Student: The target is a bacterial DUF433 domain-containing protein: MVTTGSGSELIVRKPRVQGGEPVIRGTRVPVRSIVIATQEYDGDLARVAHAFTIDEAAVRAALAYYERHTADIDRSIWEHEQAALS

The starting nanobody is: QVQLQESGGGLVQAGGSLRLSCAASGHTSSVYTMGWFRQAPGKEREFVGAINLILGSTSYADSVKDRFTISRDNAKNTVYLEMNNLKPEDTAVYYCAASKELPLKRMRPGNVAYWGQGTQVTVSS

The predicted pose of the binder on its target:
């Protein structure tokens, strides 16, 4: 796996951005949203990038983050889905 | 639906090499991971290795690490398993597997969406 957490990271956590969820640097777009959209668009990363106004490198960084932090992101997805049902 | 066709199995002497192929066809757009499992007689099907088709990253079972390599072609519809320094304990039916789950760590039998029919690999001493 080629993923780096050093230097200029594309995925960041900030306390007051999306409740501390990992987001694309410089945006409020959570990794959770990228994972969901990737599935909704059947792996068409260009469509995902366009939908969130980010480049494909950021989409790939979010998916690489998900690979490394699967349980954390799955929990976020599950929690978001439960909130939508209430 | 997705169909998986393995090829490349056979008989090889210990220390030898073999390359398996798995061609995917059908509605492959939502297949995000592909990989290989194997099953020896009387044993449960076990994970060998997998590749993330979006990221190109790979993961391997400890028993085959540094001997087996998974790769894909430029079209991303065919995945290969290069097996080197084969041992008698590698003898098994090898199954191609495809999953609609994004992360590699979810590649386990219960999460596999599509299985190939299997190809026999026999390693003689």
């Amino acid at each position: 796996m080629v993923t780096t957490g050093s230097g200029s990271e594309l995925i960041v956590r900030k306390p007051r951005v999306q409740g501390g969820e990992p987001v694309i640097r410089g945006t409020r777009v959570p990794v959770r949203s990228i994972v969901i959209a990737t599935q909704e668009y059947d792996g068409d990363l260009a469509r995902v990038a366009h939908a969130f106004t980010i480049d494909e490198a950021a989409v790939r960084a979010a998916l690489a983050y998900y690979e490394r932090h699967t349980a954390d992101i799955d929990r976020s997805i599950w929690e978001h889905e439960q909130a939508a049902l209430s | 639906q997705v169909q998986l066709q393995e090829s490349g199995g056979g008989l090889v002497q210990a220390g030898g090499s073999l390359r398996l192929s798995c061609a995917a066809s059908g509605h492959t757009s939502s297949v995000y991971t592909m990989g290989w499992f194997r099953q020896a007689p009387g044993k449960e099907r076990e994970f060998v290795g997998a590749i993330n088709l979006i990221l190109g990253s790979t993961s391997y079972a400890d028993s085959v690490k540094d001997r087996f390599t998974i790769s894909r072609d430029n079209a991303k519809n065919t995945v290969y398993l290069e097996m080197n320094n084969l041992k008698p304990e590698d003898t098994a039916v090898y199954y191609c597997a495809a999953s609609k789950e994004l992360p590699l760590k979810r590649m386990r039998p219960g999460n596999v969406a599509y299985w190939g029919q299997g190809t026999q690999v026999t390693v003689s001493s």

All structures and changes in binding here are computed predictions, not laboratory measurements.

With each chain numbered sequentially, the first mutant makes the edits E101L, K105G and R106Y in the binder's CDR3. What happens?

Tutor: E101 has no steady partner, K105 rests against target T70, and R106 forms a salt bridge with target D74. The modelled interaction gets much weaker, so the starting design remains the running best. The mutant cannot be placed reliably on the target. Removing the salt bridge while adding a flexible glycine may unsettle the loop, but the edits' effects cannot be separated.

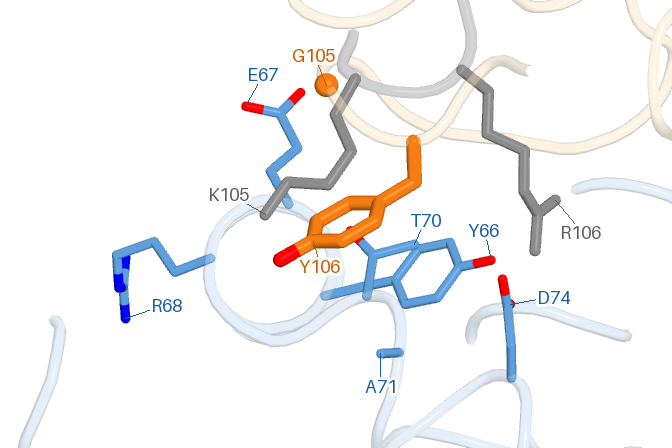
R106Y and K105G near target T70 and D74, with old side chains in gray, new ones in orange and target residues in blue. Only one of the repeated predictions is pictured each time, with dashes for its possible hydrogen bonds; the discussion ignores those that don't recur across predictions.

Student: What about Y32W in CDR1, with N52P and L55Y in CDR2?

Tutor: Y32 hydrogen bonds to the target backbone at T38 and G43, N52 hydrogen bonds to target E67, and L55 lies against target R60, L63 and A64. The calculation strongly disfavors this mutant and finds no convincing arrangement. The larger rings may crowd the interface, and proline cannot supply asparagine's side-chain hydrogen bond.

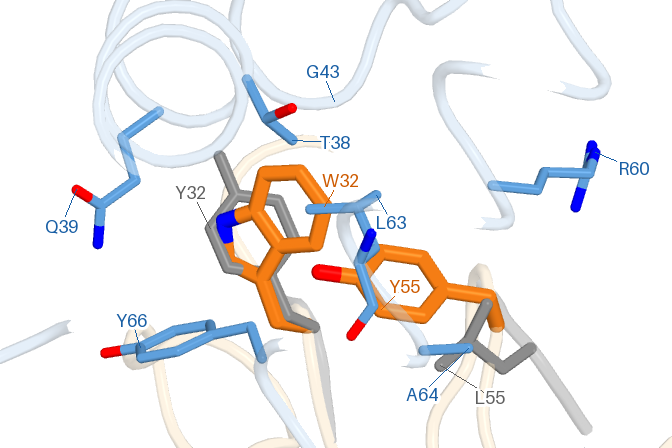
L55Y and Y32W laid onto the earlier design's pose, near target T38, Q39, L63 and A64.

Student: And P103V alone, in CDR3?

Tutor: P103 sits against Y66 and T70 on a target helix. The edit is predicted to boost binding, giving a new running best. Valine touches target Y66 and E67, while binder S57 gains a hydrogen bond to target E67 and binder L102 reaches target T38. Releasing proline's backbone constraint probably lets the loop settle better while staying nonpolar.

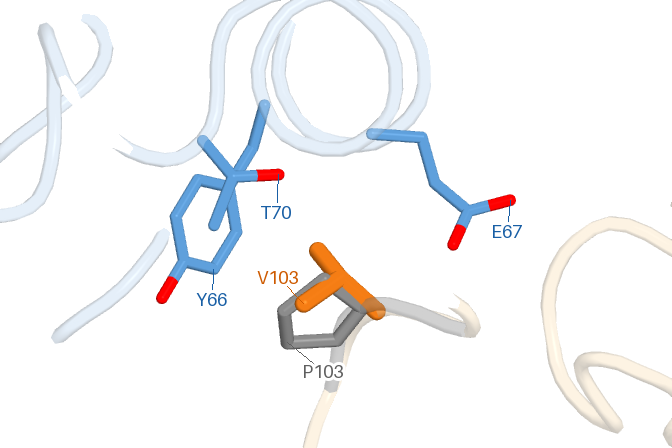
P103V beside target Y66, E67 and T70.

Student: On top of that, what do S29N and Y32F in CDR1 do, together with V112I in CDR3?

Tutor: S29 grazes the target loop at D42 and G43, Y32 now leans on target Q39 and D42, and V112 has no lasting contact. Predicted affinity is higher, and all three edits join the running best. N29 hydrogen bonds to target D42, F32 covers target Q39, D42 and G43, and the backbone of binder K100 bonds to target Q39. I112 remains uninvolved, which suggests a better CDR1 fit, though no edit is isolated.

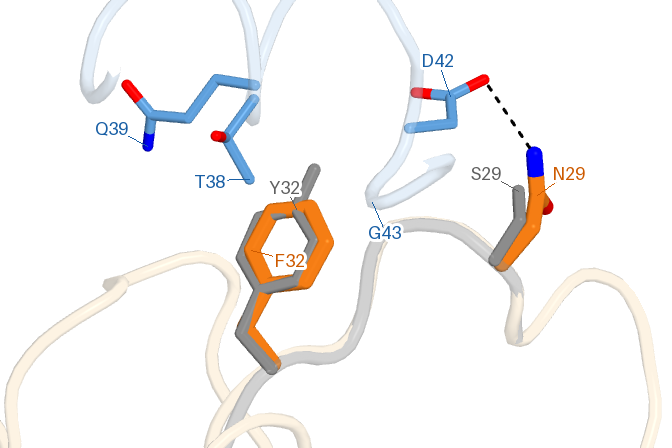
Y32F and S29N beside target T38, Q39, D42 and G43.

Student: How does the combination of N29S, V31I and R106Y fare?

Tutor: N29 bonds to target D42, its CDR1 neighbor V31 has no steady contact, and R106 touches target T70 and pairs with target D74. Predicted binding is essentially unchanged, so the running best stays. Serine keeps the bond to D42, I31 finds no partner, and tyrosine hydrogen bonds to D74. A neutral hydrogen bond donor can apparently stand in for arginine here.

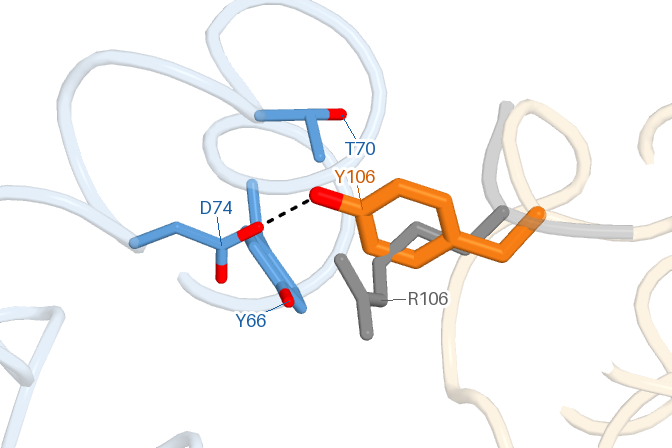
R106Y beside target Y66, T70 and D74.

Student: What if CDR2 takes I54E, L55V and S57T?

Tutor: I54 touches target L63 and bonds through its backbone to target R60. L55 covers target L63 and A64, and S57 hydrogen bonds to target E67. This mutant underperforms by a wide margin in silico. E54 forms a salt bridge with R60 and touches target L45, but gives up the backbone bond and L63. V55 keeps leucine's partners, and T57 only skims E67. The new charge pair may be a poor trade for nonpolar packing, although any of the edits could contribute.

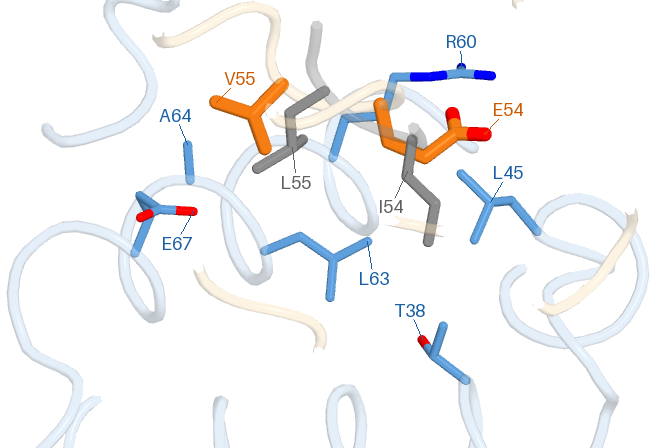
L55V and I54E near target L45, R60, L63 and A64.

Student: What does F32L do by itself?

Tutor: F32 lies across target Q39, D42 and G43. The modelled interaction gets weaker. Leucine only brushes those residues, and over in CDR3, binder L104 loses its hold on target E67. A flat ring probably covers this stretch better than a smaller, branched side chain.

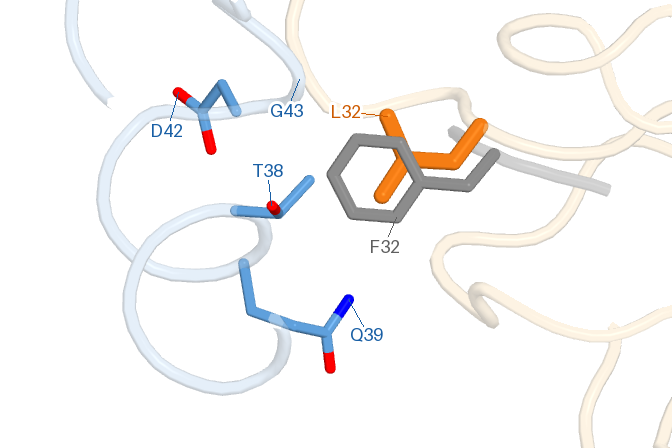
F32L beside target T38, Q39, D42 and G43.

Student: How about L55I, L102Y and L104A?

Tutor: L55 meets target L63 and A64. In CDR3, L102 nestles among target V35, T38, Q39 and Y66, while L104 touches target E67 and bonds to it through its backbone. Predicted affinity is far lower, with no dependable placement of the binder. Tyrosine may be too bulky for its site, or alanine too small to support the loop, but both are guesses.

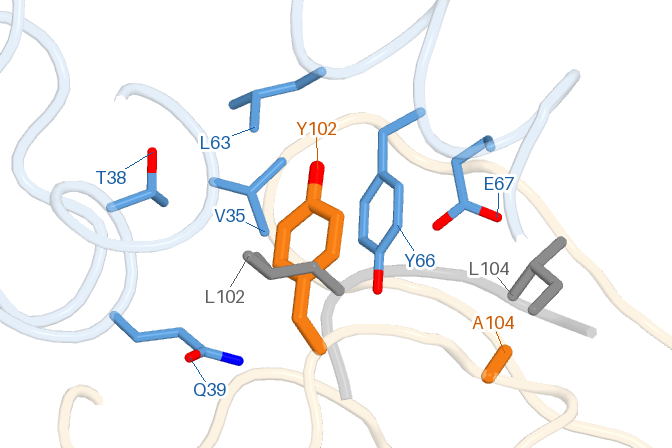
L102Y and L104A near target V35, Q39, Y66 and E67.

Student: And if the only edit is L102I?

Tutor: That leucine starts in the same cluster of target V35, T38, Q39 and Y66. The edit is predicted to diminish binding sharply. Isoleucine no longer reaches T38, and binder K100 loses its backbone bond to target Q39. The two side chains are equal in size, so shape is the likely issue: isoleucine branches closer to the backbone.

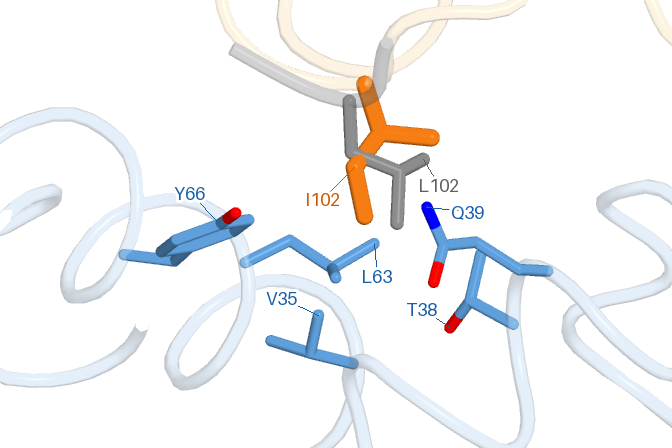
L102I among target V35, T38, Q39 and Y66.

Student: What comes of S30Y and F32G in CDR1, plus N52F?

Tutor: S30 lightly touches target D42, F32 spans target Q39, D42 and G43, and N52 hydrogen bonds to target E67. The mutant is heavily disfavored by the calculation. Y30 rests on D42, but G32 makes no steady contact, and F52 touches E67 without a hydrogen bond. Losing both the ring at 32 and a polar partner for the target's glutamate plausibly outweighs the added packing.

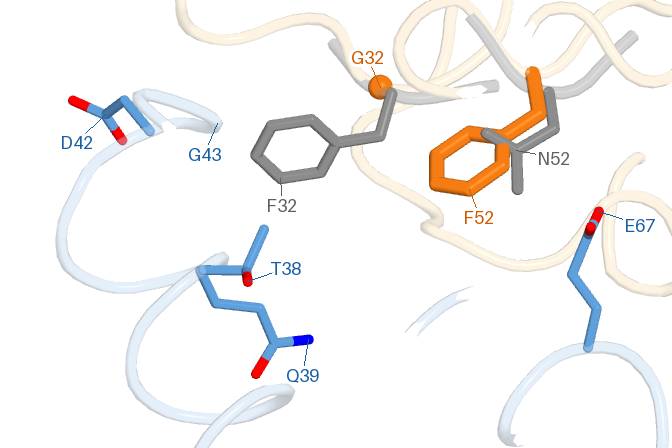
F32G and N52F near target Q39, D42, G43 and E67.

Student: What about E101Q?

Tutor: E101 sits in CDR3 without a consistent target contact. Computed affinity stays about level, and the edit is not kept. Glutamine finds no partner either, so the charge here seems to matter little.

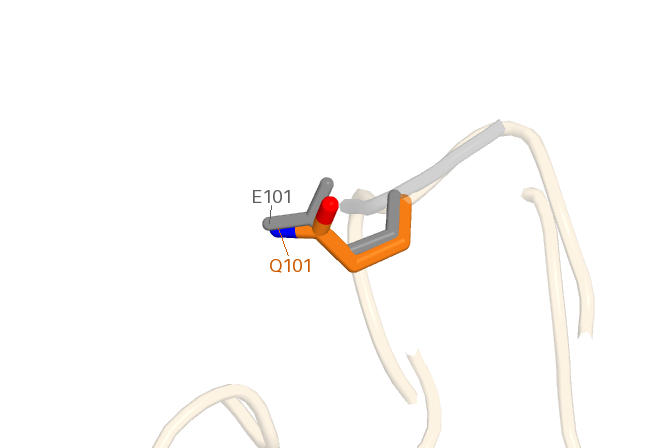
E101Q, with no target residue close enough to be drawn.

Student: How do L55N, S57Y and L104H turn out?

Tutor: L55 covers target L63 and A64, while S57 and the backbone of L104 bond to target E67. The modelled interaction becomes far weaker, and no trustworthy complex emerges. Polar asparagine may suit the nonpolar patch poorly, and the new rings may fit badly around E67.

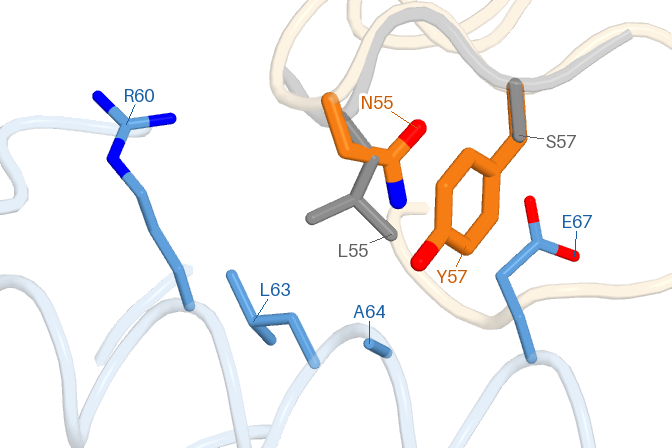
L55N and S57Y laid onto the earlier design's pose, near target L63, A64 and E67.

Student: And S57A with K105Q and R106H?

Tutor: S57 hydrogen bonds to target E67, K105 skims target E67 and T70, and R106 touches T70 and forms the salt bridge with target D74. This mutant outperforms the running best in silico and replaces it. A57 has no steady contact, Q105 settles against T70, and H106 keeps T70 while hydrogen bonding to D74. Binder F32 also lets go of target Q39. The contacts do not clearly explain the gain, but they suggest that both the serine's bond and the salt bridge are dispensable.

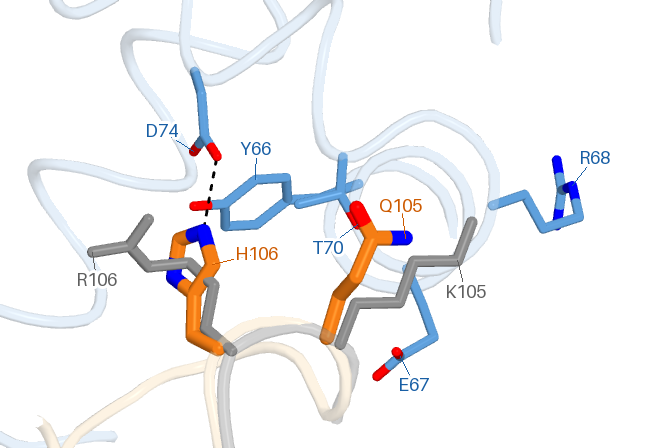
R106H and K105Q near target E67, T70 and D74.

Student: From there, what do F32S, E101D and L102V do?

Tutor: F32 rests on target D42 and G43, E101 just reaches target Q39, and L102 sits among target V35, T38, Q39 and Y66. Predicted affinity drops steeply, and the binder's position becomes uncertain. Shrinking the side chains at 32 and 102 is a likely cause, since both positions are sensitive to single edits.

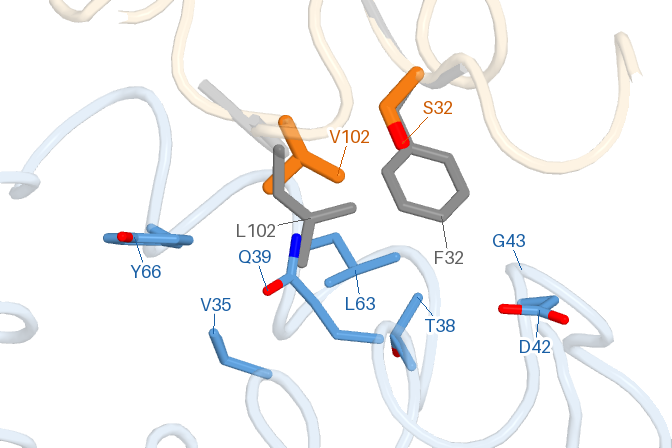
L102V and F32S laid onto the earlier design's pose, near target V35, Q39, D42 and Y66.

Student: What happens with L55I alone?

Tutor: L55 lies against target L63 and A64. The calculation shows no real preference, so leucine stays. Isoleucine keeps those contacts and also touches target E67. This site seems more tolerant of branching than binder position 102, which points to L102Y or L104A as the trouble in the earlier mutant containing L55I.

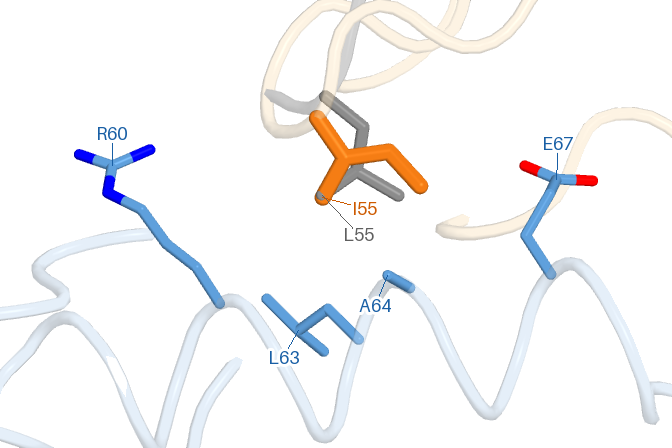
L55I beside target R60, L63, A64 and E67.

Student: How about L55V, V103I and L104R?

Tutor: L55 meets target L63 and A64, V103 touches target Y66, E67 and T70, and L104 holds target E67. The edits are predicted to diminish binding greatly. Yet all those contacts persist, and R104 adds a salt bridge to E67, so the contacts do not account for the result. Both mutants containing L55V fare badly, but that edit never appears alone.

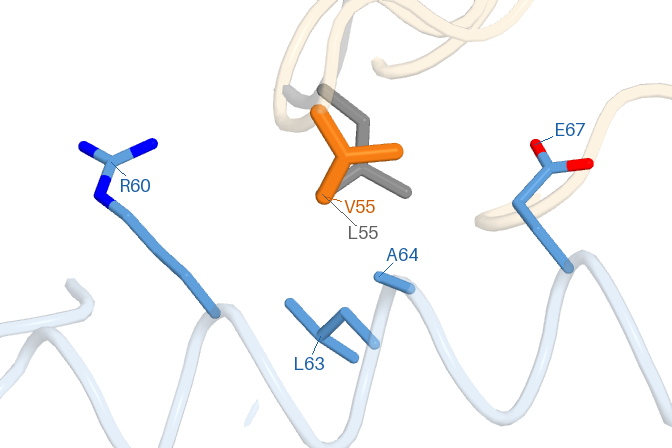
L55V beside target R60, L63, A64 and E67.

Student: What about F32L, Q105K and H106Y?

Tutor: F32 covers target D42 and G43, Q105 and H106 touch target T70, and H106 bonds to target D74. In silico, the mutant falls far short of the running best. K105 and Y106 preserve their predecessors' contacts, whereas L32 hardly reaches the target loop. The missing ring is a reasonable suspect, though the drop is larger than with F32L alone and the other edits may contribute.

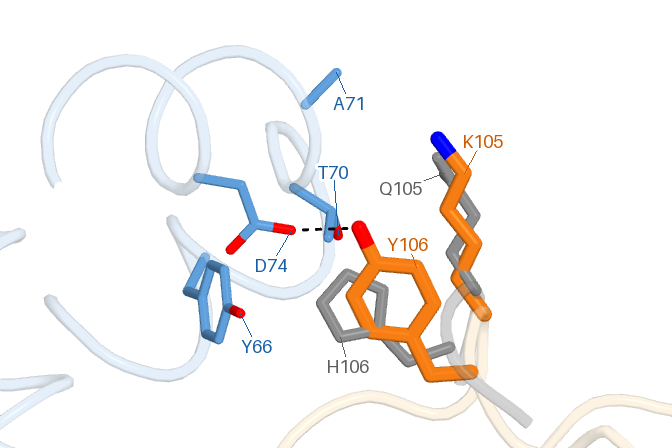
H106Y and Q105K near target Y66, T70 and D74.

Student: Which design is best overall?

Tutor: The one carrying S29N, Y32F, S57A, P103V, K105Q, R106H and V112I. Its modelled interaction is much stronger than the starting design's, and its interface is predicted with confidence.

Its sequence is: QVQLQESGGGLVQAGGSLRLSCAASGHTNSVFTMGWFRQAPGKEREFVGAINLILGATSYADSVKDRFTISRDNAKNTVYLEMNNLKPEDTAVYYCAASKELVLQHMRPGNIAYWGQGTQVTVSS

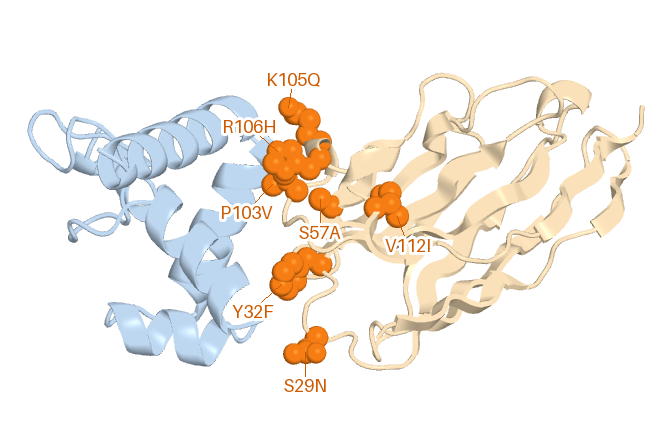
The whole final complex, with the target in pale blue, the binder in pale orange and side chains that differ from the start as orange spheres.

Student: So what does this target want from a binder?

Tutor: The predictions favor well-fitted nonpolar side chains, supported by hydrogen bonds. Single edits give the clearest evidence: leucine at binder position 102 among target V35, T38, Q39 and Y66; valine over proline at 103 against target Y66, E67 and T70; and phenylalanine over leucine at 32 on target D42 and G43.

In CDR2, the favored designs cover target L63 and A64 with I54 and either leucine or isoleucine at 55, and keep N52 as a partner for target E67. The binder's backbone at 54, 100 and 104 bonds to target R60, Q39 and E67, respectively. Binder position 106 seems well served by a hydrogen bond donor for target D74, charged or not.

The calculations argue against shrinking binder position 32 or reshaping 102. Less certainly, because those edits come in groups, they discourage removing the polar side chain at 52, putting polar or aromatic residues at 55, and replacing L104. Mutants that add a salt bridge at 54 or 104 are strongly disfavored, so a nearby opposite charge on the target is not enough reason to give up a nonpolar side chain that fits.